Researcher: The target is ribosome-binding factor A: MRDGIETKSQRLLRIEHEIVRELSEILRAELKDPRVGFVTLLSCDVSPDLRSAVVHASPLGDARATAATMKGLQSAAGFLSTALGKRIHTRRTPSLTFVRDESIAQGVRVTTMIDEVVRRDERKAHGE

The starting antibody Fv, numbered sequentially along each chain, is: VH: QVQLQQSGPDVVRPGVSVKISCKGSGYTFTKYGMHWVKQSHAKSLEWIGVINTGNGNTKYNQKFKGKAAITVDKSSSTAYLELARLTSEDSAIYYCASSKGPRAMLYWGQGTSVTVSS VL: DIVLTQSPATLSVTPGDSVSLSCRASQTISVNLHWYQQKSHESPRLLIKYAKIRVSGIPSRFSGSGSGTDFTLSINSVETEDFGMYFCQQNKSYPYTFGAGTKLELK

Modelled complex:
């Protein structure tokens, strides 16, 4: 689905999808901040010059837990950007800003990275 | 091409209600939130509220509770703003605007002028 | 409610000038600040989302900066089609709120 009248290049769209995928793996595997609870990264918007990315996140939990998760993500933004840079093949690694996305709470279903990880693990278990 | 087409201008007497329509085309209507924004003659913009066009859930600016009602008809891809018990303070241009979830309002309707004659 | 204060109220300029428009929030809104242009008799047009991400199709002379409470929209070498109103808007907390606007006009 296109984002309104904004016309993004296929390359920019692929970079945005790659960033969300890789950050989700980094969160699961490498981030050890106790403030960060369960969170799903939904999408991101990357500036055309690749300097900035706004990552839309959906934390799970009550108001206290979700606020703590968002604070932890913001505190870790530098670490996450550095780790991302080791995984993507772009000339510039964007600075990261995490914003809370309430799409799930509003009943709008989005594809989640958790579903993708589960499908990958199931495929590996069955000898994909 | 994405388009939000609003109903034409209304001139009404105090105390009645009006219902403004906003028809979306060129995109999957039920996957975007629909916002309503008031612009008074002082040029200020006020957010009235938003409806999730897929499930009908709404969130209102408390200032407009009891004044505004936002609804949607999914079959016609049309959102509505109903304004009750109009006074001269309700005279304004009303815009619909779409966003993907709680994000920036990317598409805007052309606006609907409501004039409440005293 | 989060109050957004825009300054100046009016900027009078000659085409070719570079200008900066200010938006200050009454509390931190992180990067949840968006900029709209509204020309006479038109609906608002989204220019910049999330403080600094220019919407595709918007001329590169428009840029945004800031986070927290202080935000700036910059127009490098103003063109005649740029005259009009500029509004900031926050979506950090409900209700969403707008600034009162800055009018950019020909000197």
């Amino acid at each position: 689905m296109r984002d309104g009248i904004e016309t993004k290049s296929q390359r920019l769209l692929r970079i945005e999808h790659e960033i969300v995928r890789e950050l989700s793996e980094i969160l699961r595997a490498e981030l050890k901040d106790p403030r960060v609870g369960f969170v799903t990264l939904l999408s991101c918007d990357v500036s055309p010059d690749l300097r900035s990315a706004v990552v839309h996140a959906s934390p799970l939990g009550d108001a206290r837990a979700t606020a703590a998760t968002m604070k932890g993500l913001q505190s870790a933004a530098g670490f996450l950007s550095t780790a991302l840079g080791k995984r993507i093949h772009t000339r510039r690694t964007p600075s990261l800003t995490f914003v809370r996305d309430e799409s799930i709470a509003q009943g709008v279903r989005v594809t989640t990275m958790i579903d993708e990880v589960v499908r990958r693990d199931e495929r590996k278990a069955h000898g994909e | 091409q994405v388009q939000l087409q609003q109903s034409g201008p209304d001139v009404v007497r105090p105390g009645v209600s009006v219902k403004i329509s906003c028809k979306g085309s060129g995109y999957t209507f039920t996957k975007y939130g629909m916002h309503w924004v008031k612009q008074s003659h002082a040029k200020s913009l006020e957010w009235i509220g938003v409806i999730n066009t897929g499930n009908g859930n709404t969130k209102y600016n408390q200032k407009f509770k009891g004044k505004a009602a936002i609804t949607v008809d999914k079959s016609s891809s049309t959102a509505y703003l109903e304004l009750a018990r109009l006074t001269s303070e309700d005279s304004a241009i009303y815009y619909c605007a779409s966003s993907k979830g709680p994000r920036a309002m990317l598409y805007w309707g052309q606006g609907t002028s409501v004039t409440v004659s005293s | 409610d989060i109050v957004l204060t825009q300054s100046p109220a009016t900027l009078s300029v000659t085409p070719g000038d570079s200008v900066s428009l200010s938006c200050r929030a009454s509390q931190t809104i992180s990067v949840n600040l968006h900029w709209y242009q509204q020309k006479s008799h038109e609906s608002p047009r989204l220019l910049i989302k999330y403080a600094k991400i220019r919407v595709s199709g918007i001329p590169s002379r428009f840029s945004g900066s800031g986070s927290g409470t202080d935000f700036t929209l910059s127009i490098n070498s103003v063109e005649t089609e740029d005259f009009g109103m500029y509004f900031c808007q926050q979506n950090k907390s409900y209700p969403y709120t707008f600034g009162a606007g800055t009018k950019l006009e020909l000197k």

Modeller: All structures and outcomes here are computed predictions, not experimental measurements.

Researcher: The first variant combines VH N52V and Y107T with VL Y50R and K52R. VH Y107 packs on target I5, and VL Y50 on target V54, H56 and V99; the other two only graze the target. Does this render the binder less effective?

Modeller: Yes, it is predicted to be far less effective, and the start remains the incumbent. No reliable pose emerges. Removing two aromatic rings from largely nonpolar contacts may be responsible, but neither is tested alone.

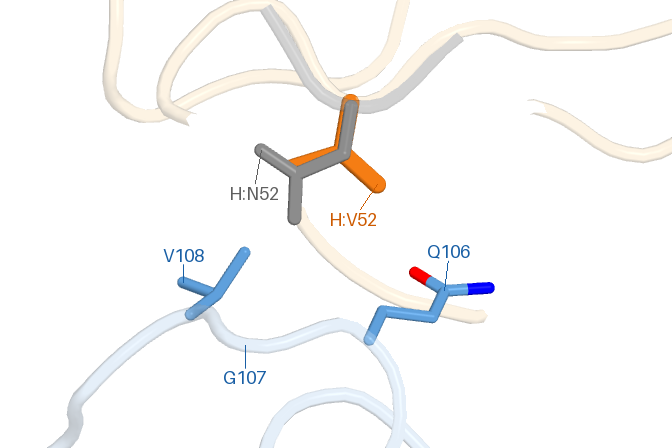
VH N52V, overlaid on the earlier pose near target Q106, G107 and V108, with the old side chain gray, the new orange and target residues blue. Dashes in these pictures mark polar contacts in a single prediction; some don't hold up in repeat predictions, and the text doesn't count them.

Researcher: Next is VH P102E with VL S30N, N32Q and S56L. VH P102 packs on target D101 and E102. VL S30 and N32 brush target T97 and V99 respectively, while VL S56 contacts target E6 and hydrogen-bonds to the T7 backbone. True or false: this favors binding.

Modeller: True, in the prediction, so this becomes the incumbent. In a shifted pose, VH E102 hydrogen-bonds to the target E102 backbone and packs along E102 to I104. VL Q32 rests on target V99, and VL L56 on K8 and S9. The longer side chains' reach probably outweighs placing VH E102 near the like-charged target D101.

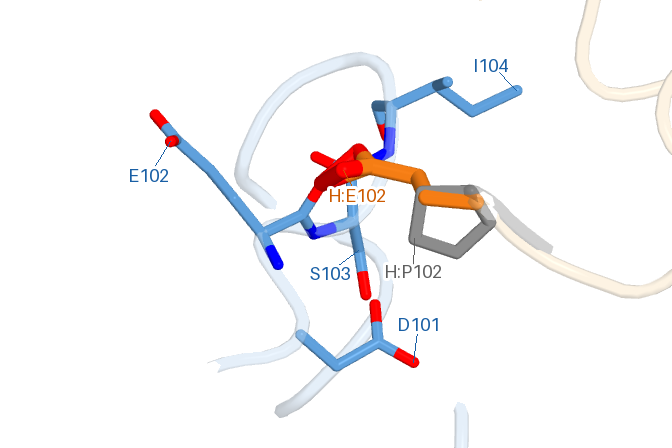
VH P102E near target D101 to I104, with the old binder overlaid on the new pose.

Researcher: Take VH N57R with VL Y50S, R54P and L56A. VL Y50 packs on target V54 and H56, and VL L56 on K8 and S9; the others barely make contact. How does affinity compare with the incumbent?

Modeller: Predicted affinity falls short. VL S50 loses target H56, and VL A56 only skims S9. Shrinking both probably costs more than is gained by VH R57 meeting target G107 and VL P54 meeting P48.

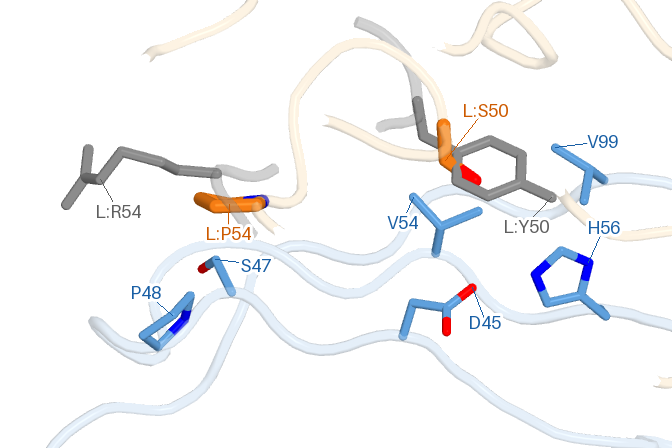
VL Y50S and R54P near target P48, V54 and H56.

Researcher: Now VH N52G and E102T with VL Y50F and K52T. VH N52 packs on target I104, VH E102 lies along the target's E102 loop, VL Y50 covers V54 and H56, and VL K52 grazes S52. What happens to the interaction?

Modeller: Nothing notable in the prediction, so the incumbent stays. VH G52 loses contact, but VH T102 keeps the backbone hydrogen bond. VL F50 still covers target V54 and H56, suggesting the ring matters more than the hydroxyl.

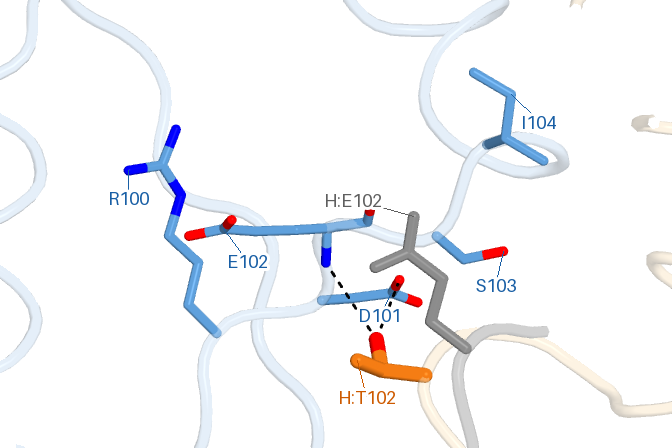
VH E102T near target D101, E102 and S103.

Researcher: Consider VH E102T and R103L with VL Y50L and Y94V. VH R103 hydrogen-bonds to target S43, forms a salt bridge with D45 and packs on H56. VH E102 and VL Y50 sit as before, and VL Y94 brushes target E102 and I104. Does binding go down?

Modeller: Yes, modelled binding goes down. VH L103 can make neither polar bond, and VH T102 now lacks its hydrogen bond, though VL L50 still packs. Losing the positive charge opposite target D45 is a likely contributor.

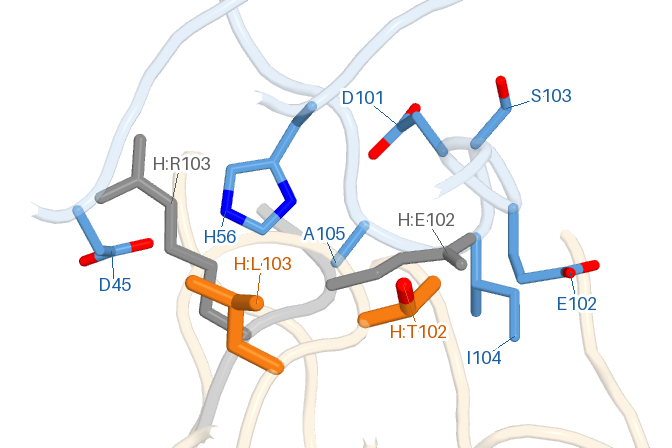
VH E102T and R103L near target D45, H56 and E102.

Researcher: Next come VH E102D and M105L with VL L56S and Y94D. VH E102 holds the target's E102 loop, VL Y94 skims it, VL L56 packs on target K8 and S9, and VH M105 has no stable contact. Is this a weaker binder?

Modeller: Yes, it is expected to be much weaker, and has no dependable pose. Two short acidic side chains near target D101 and E102 might be repelled, but that is conjecture.

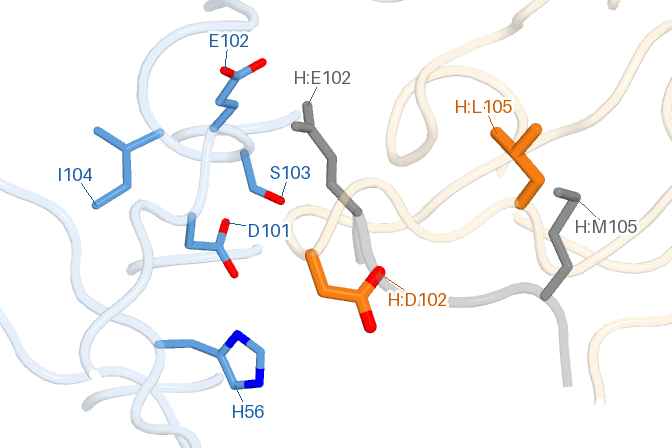
VH E102D and M105L near target H56, D101 and E102.

Researcher: What about VH N57D with VL Q32F, K52Y and Y94W? VL Q32 packs on target V99, while the rest touch the target only lightly. Is the binder less effective?

Modeller: Yes, far less, according to the prediction. Three bulkier aromatics could crowd the interface, but without a trustworthy pose the cause stays open.

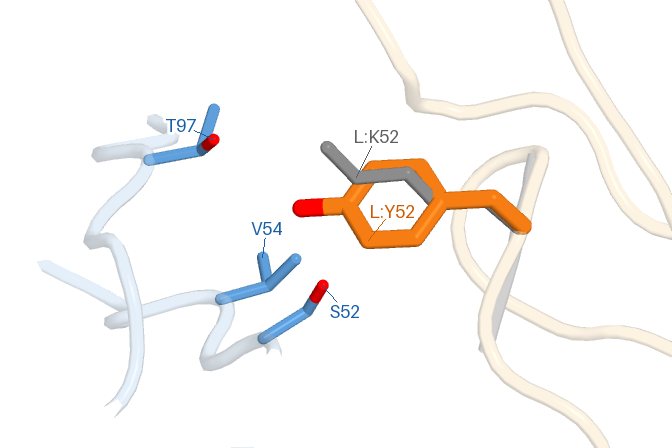
VL K52Y, overlaid on the earlier pose near target S52, V54 and T97.

Researcher: Now VH V50Y and N52I with VL L56I. Both VH residues pack on target I104, and VL L56 on K8 and S9. True or false: these mutations favor binding.

Modeller: False; predicted binding is about the same, and the incumbent stays. VH Y50 grazes target S103, VH I52 moves to V108, and VL I56 packs on S9 and L12. VH R103 switches its salt bridge from target D45 to D101. The new contacts seem to offset those lost.

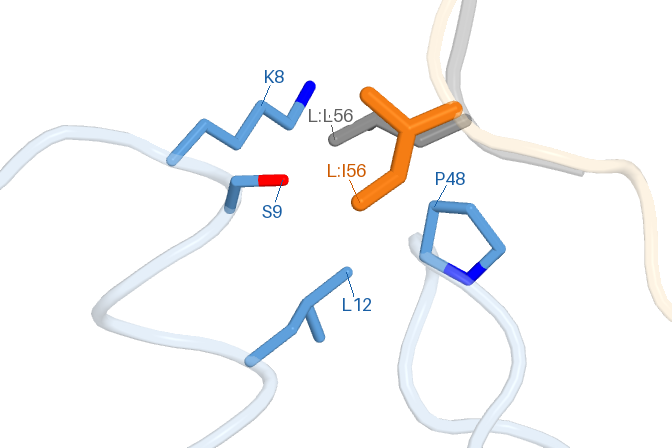
VL L56I near target K8, S9 and L12.

Researcher: Take VH E102Q with VL Y50W and L56S. The current residues pack on the target's E102 loop, V54 and H56, and K8 and S9, respectively. How does affinity compare?

Modeller: It is computed to fall short. VL W50 gains a hydrogen bond to target D45, and VL S56 one to the T7 backbone. However, VH Q102 keeps only its hydrogen bond, VL S56 gives up leucine's packing, and VH R103 leaves target H56. The lost packing may dominate.

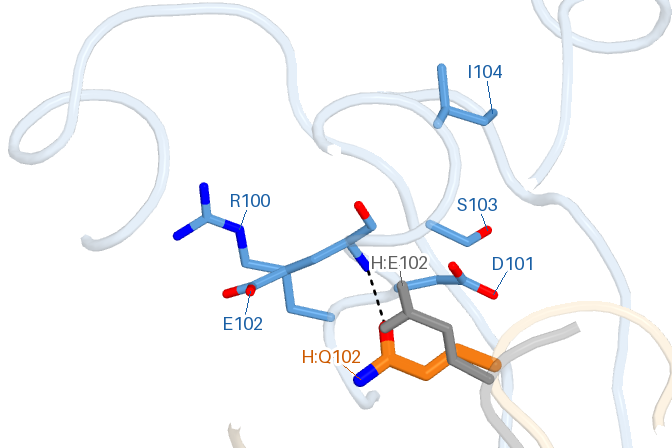
VH E102Q near target D101 to I104.

Researcher: Then there is VH E102P with VL I53V and R54F. VH E102 holds its usual loop, VL I53 packs on target D45, S47 and V54, and VL R54 brushes P48. What does this do to the interaction?

Modeller: The prediction is a much looser interaction, with no credible pose. Proline cannot reproduce glutamate's reach, yet the start docks with it, so trimming VL I53 or replacing VL R54 may also matter.

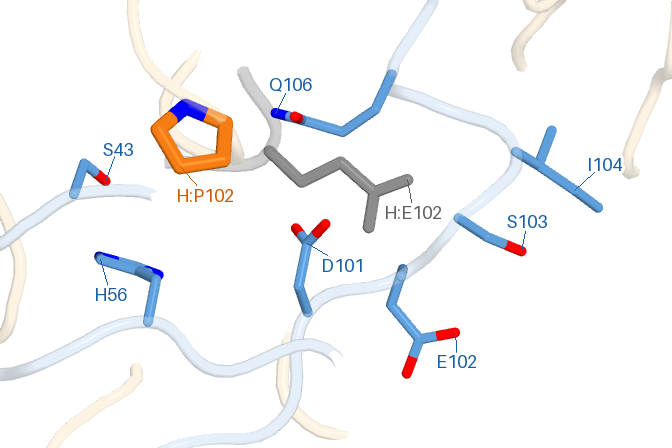
VH E102P near target D101 to I104.

Researcher: Consider VH G33W and R103K with VL K92Y and Y96R. Only VH R103 makes steady contact, with target S43, D45 and H56. Does binding go down?

Modeller: No, predicted binding goes up, making this the incumbent. VH K103 keeps all three partners, and VH W33 reaches target S103. The mutated VL residues make no steady contact, but as the pose shifts, VL N30 hydrogen-bonds to the target F98 backbone. These additions plausibly outweigh the packing lost on target I104.

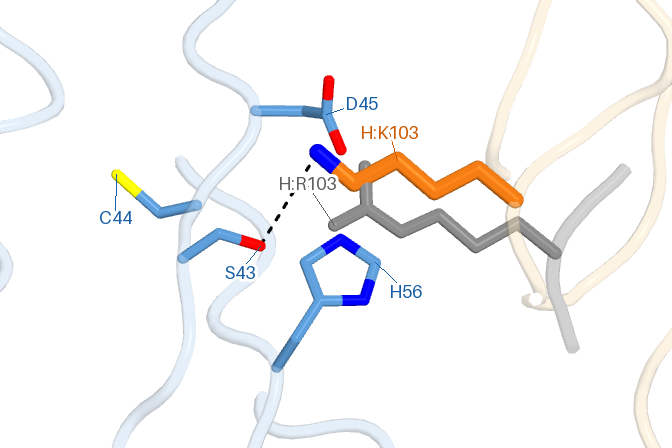
VH R103K near target S43, D45 and H56.

Researcher: Next are VH N57G, L106T and Y107D with VL V31R. VL V31 packs on target V54 and T97, VH N57 grazes Q106, and the others lack steady contacts. Is this a weaker binder?

Modeller: Yes, far weaker in the prediction. VL R31 hydrogen-bonds to target S52 and T97, but both it and VL I53 lose V54, and VL N30 loses its backbone bond. A long, charged side chain may fit poorly on this strand surface, though the VH mutations could contribute.

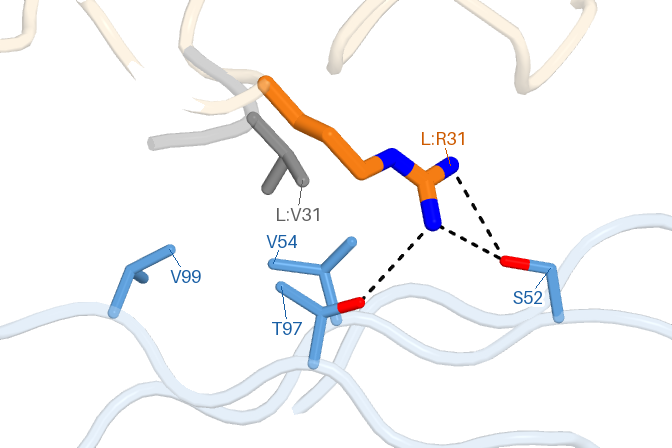
VL V31R near target S52, V54 and T97.

Researcher: Now VH Y32R, N57Q, T58I and K103R. VH K103 engages target S43, D45 and H56; the rest touch little or nothing. Do these make the binder less effective?

Modeller: No, it is predicted to be about equally effective, so the incumbent stays. VH R103 drops the hydrogen bond to target S43 but keeps the D45 salt bridge and H56 packing. Either positive side chain appears to serve.

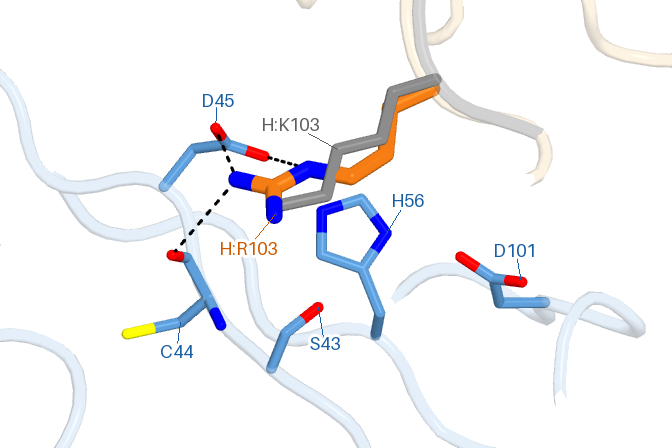
VH K103R near target S43, D45 and H56.

Researcher: Take VH N55D and L106D with VL K49T. Neither VH residue has a steady contact, while framework residue VL K49 forms a salt bridge with target D45. True or false: this favors binding.

Modeller: True, as modelled, and it becomes the incumbent. VH D106 packs on target T7, while VH D55 and VL T49 make no steady contact. VH K103 still pairs with target D45, perhaps making a second lysine dispensable. The contacts do not fully explain the gain.

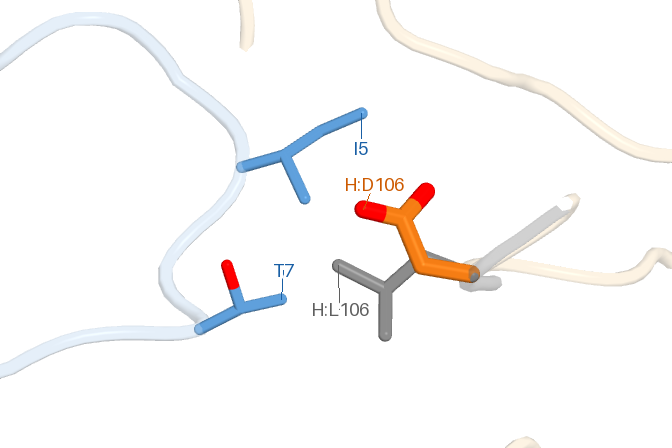
VH L106D near target I5 and T7.

Researcher: Which design is best overall?

Modeller: That last variant, predicted to bind far better than the start, with a confident interface: VH: QVQLQQSGPDVVRPGVSVKISCKGSGYTFTKYWMHWVKQSHAKSLEWIGVINTGDGNTKYNQKFKGKAAITVDKSSSTAYLELARLTSEDSAIYYCASSKGEKAMDYWGQGTSVTVSS VL: DIVLTQSPATLSVTPGDSVSLSCRASQTINVQLHWYQQKSHESPRLLITYAKIRVLGIPSRFSGSGSGTDFTLSINSVETEDFGMYFCQQNYSYPRTFGAGTKLELK

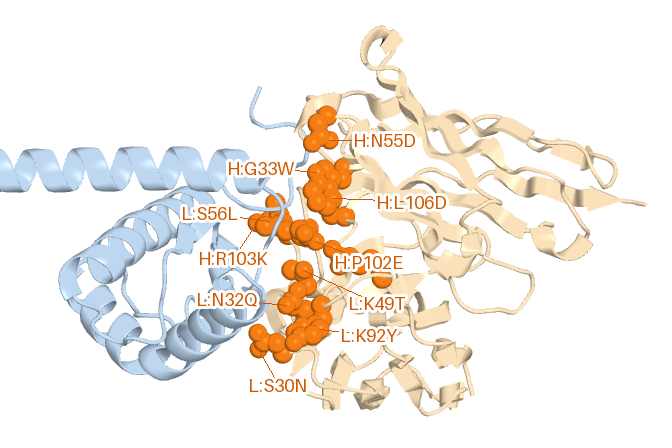
The final complex, with the target pale blue, the binder pale orange and side chains that differ from the start as orange spheres.

Researcher: What does this target want from a binder?

Modeller: The predictions favor lysine or arginine at VH 103, facing target D45 and H56. On the target's strands they favor tyrosine or phenylalanine at VL 50 over V54 and H56, flanked by nonpolar VL V31 and I53, with VL N30 and Q32 reaching target F98 and V99.

At the target's D101 to S103 loop, they favor glutamate at VH 102 for packing and a backbone hydrogen bond, with VH W33 alongside. Near the target's N-terminus, they favor leucine or isoleucine at VL 56, VH D106 against T7 and VH Y107 against I5.

The predictions argue against shrinking VL 50 or 56, removing the charge at VH 103, placing arginine at VL 31 or 50, and adding several aromatics around VL 32, 52 and 94. Because every variant combines mutations, each preference is an inference.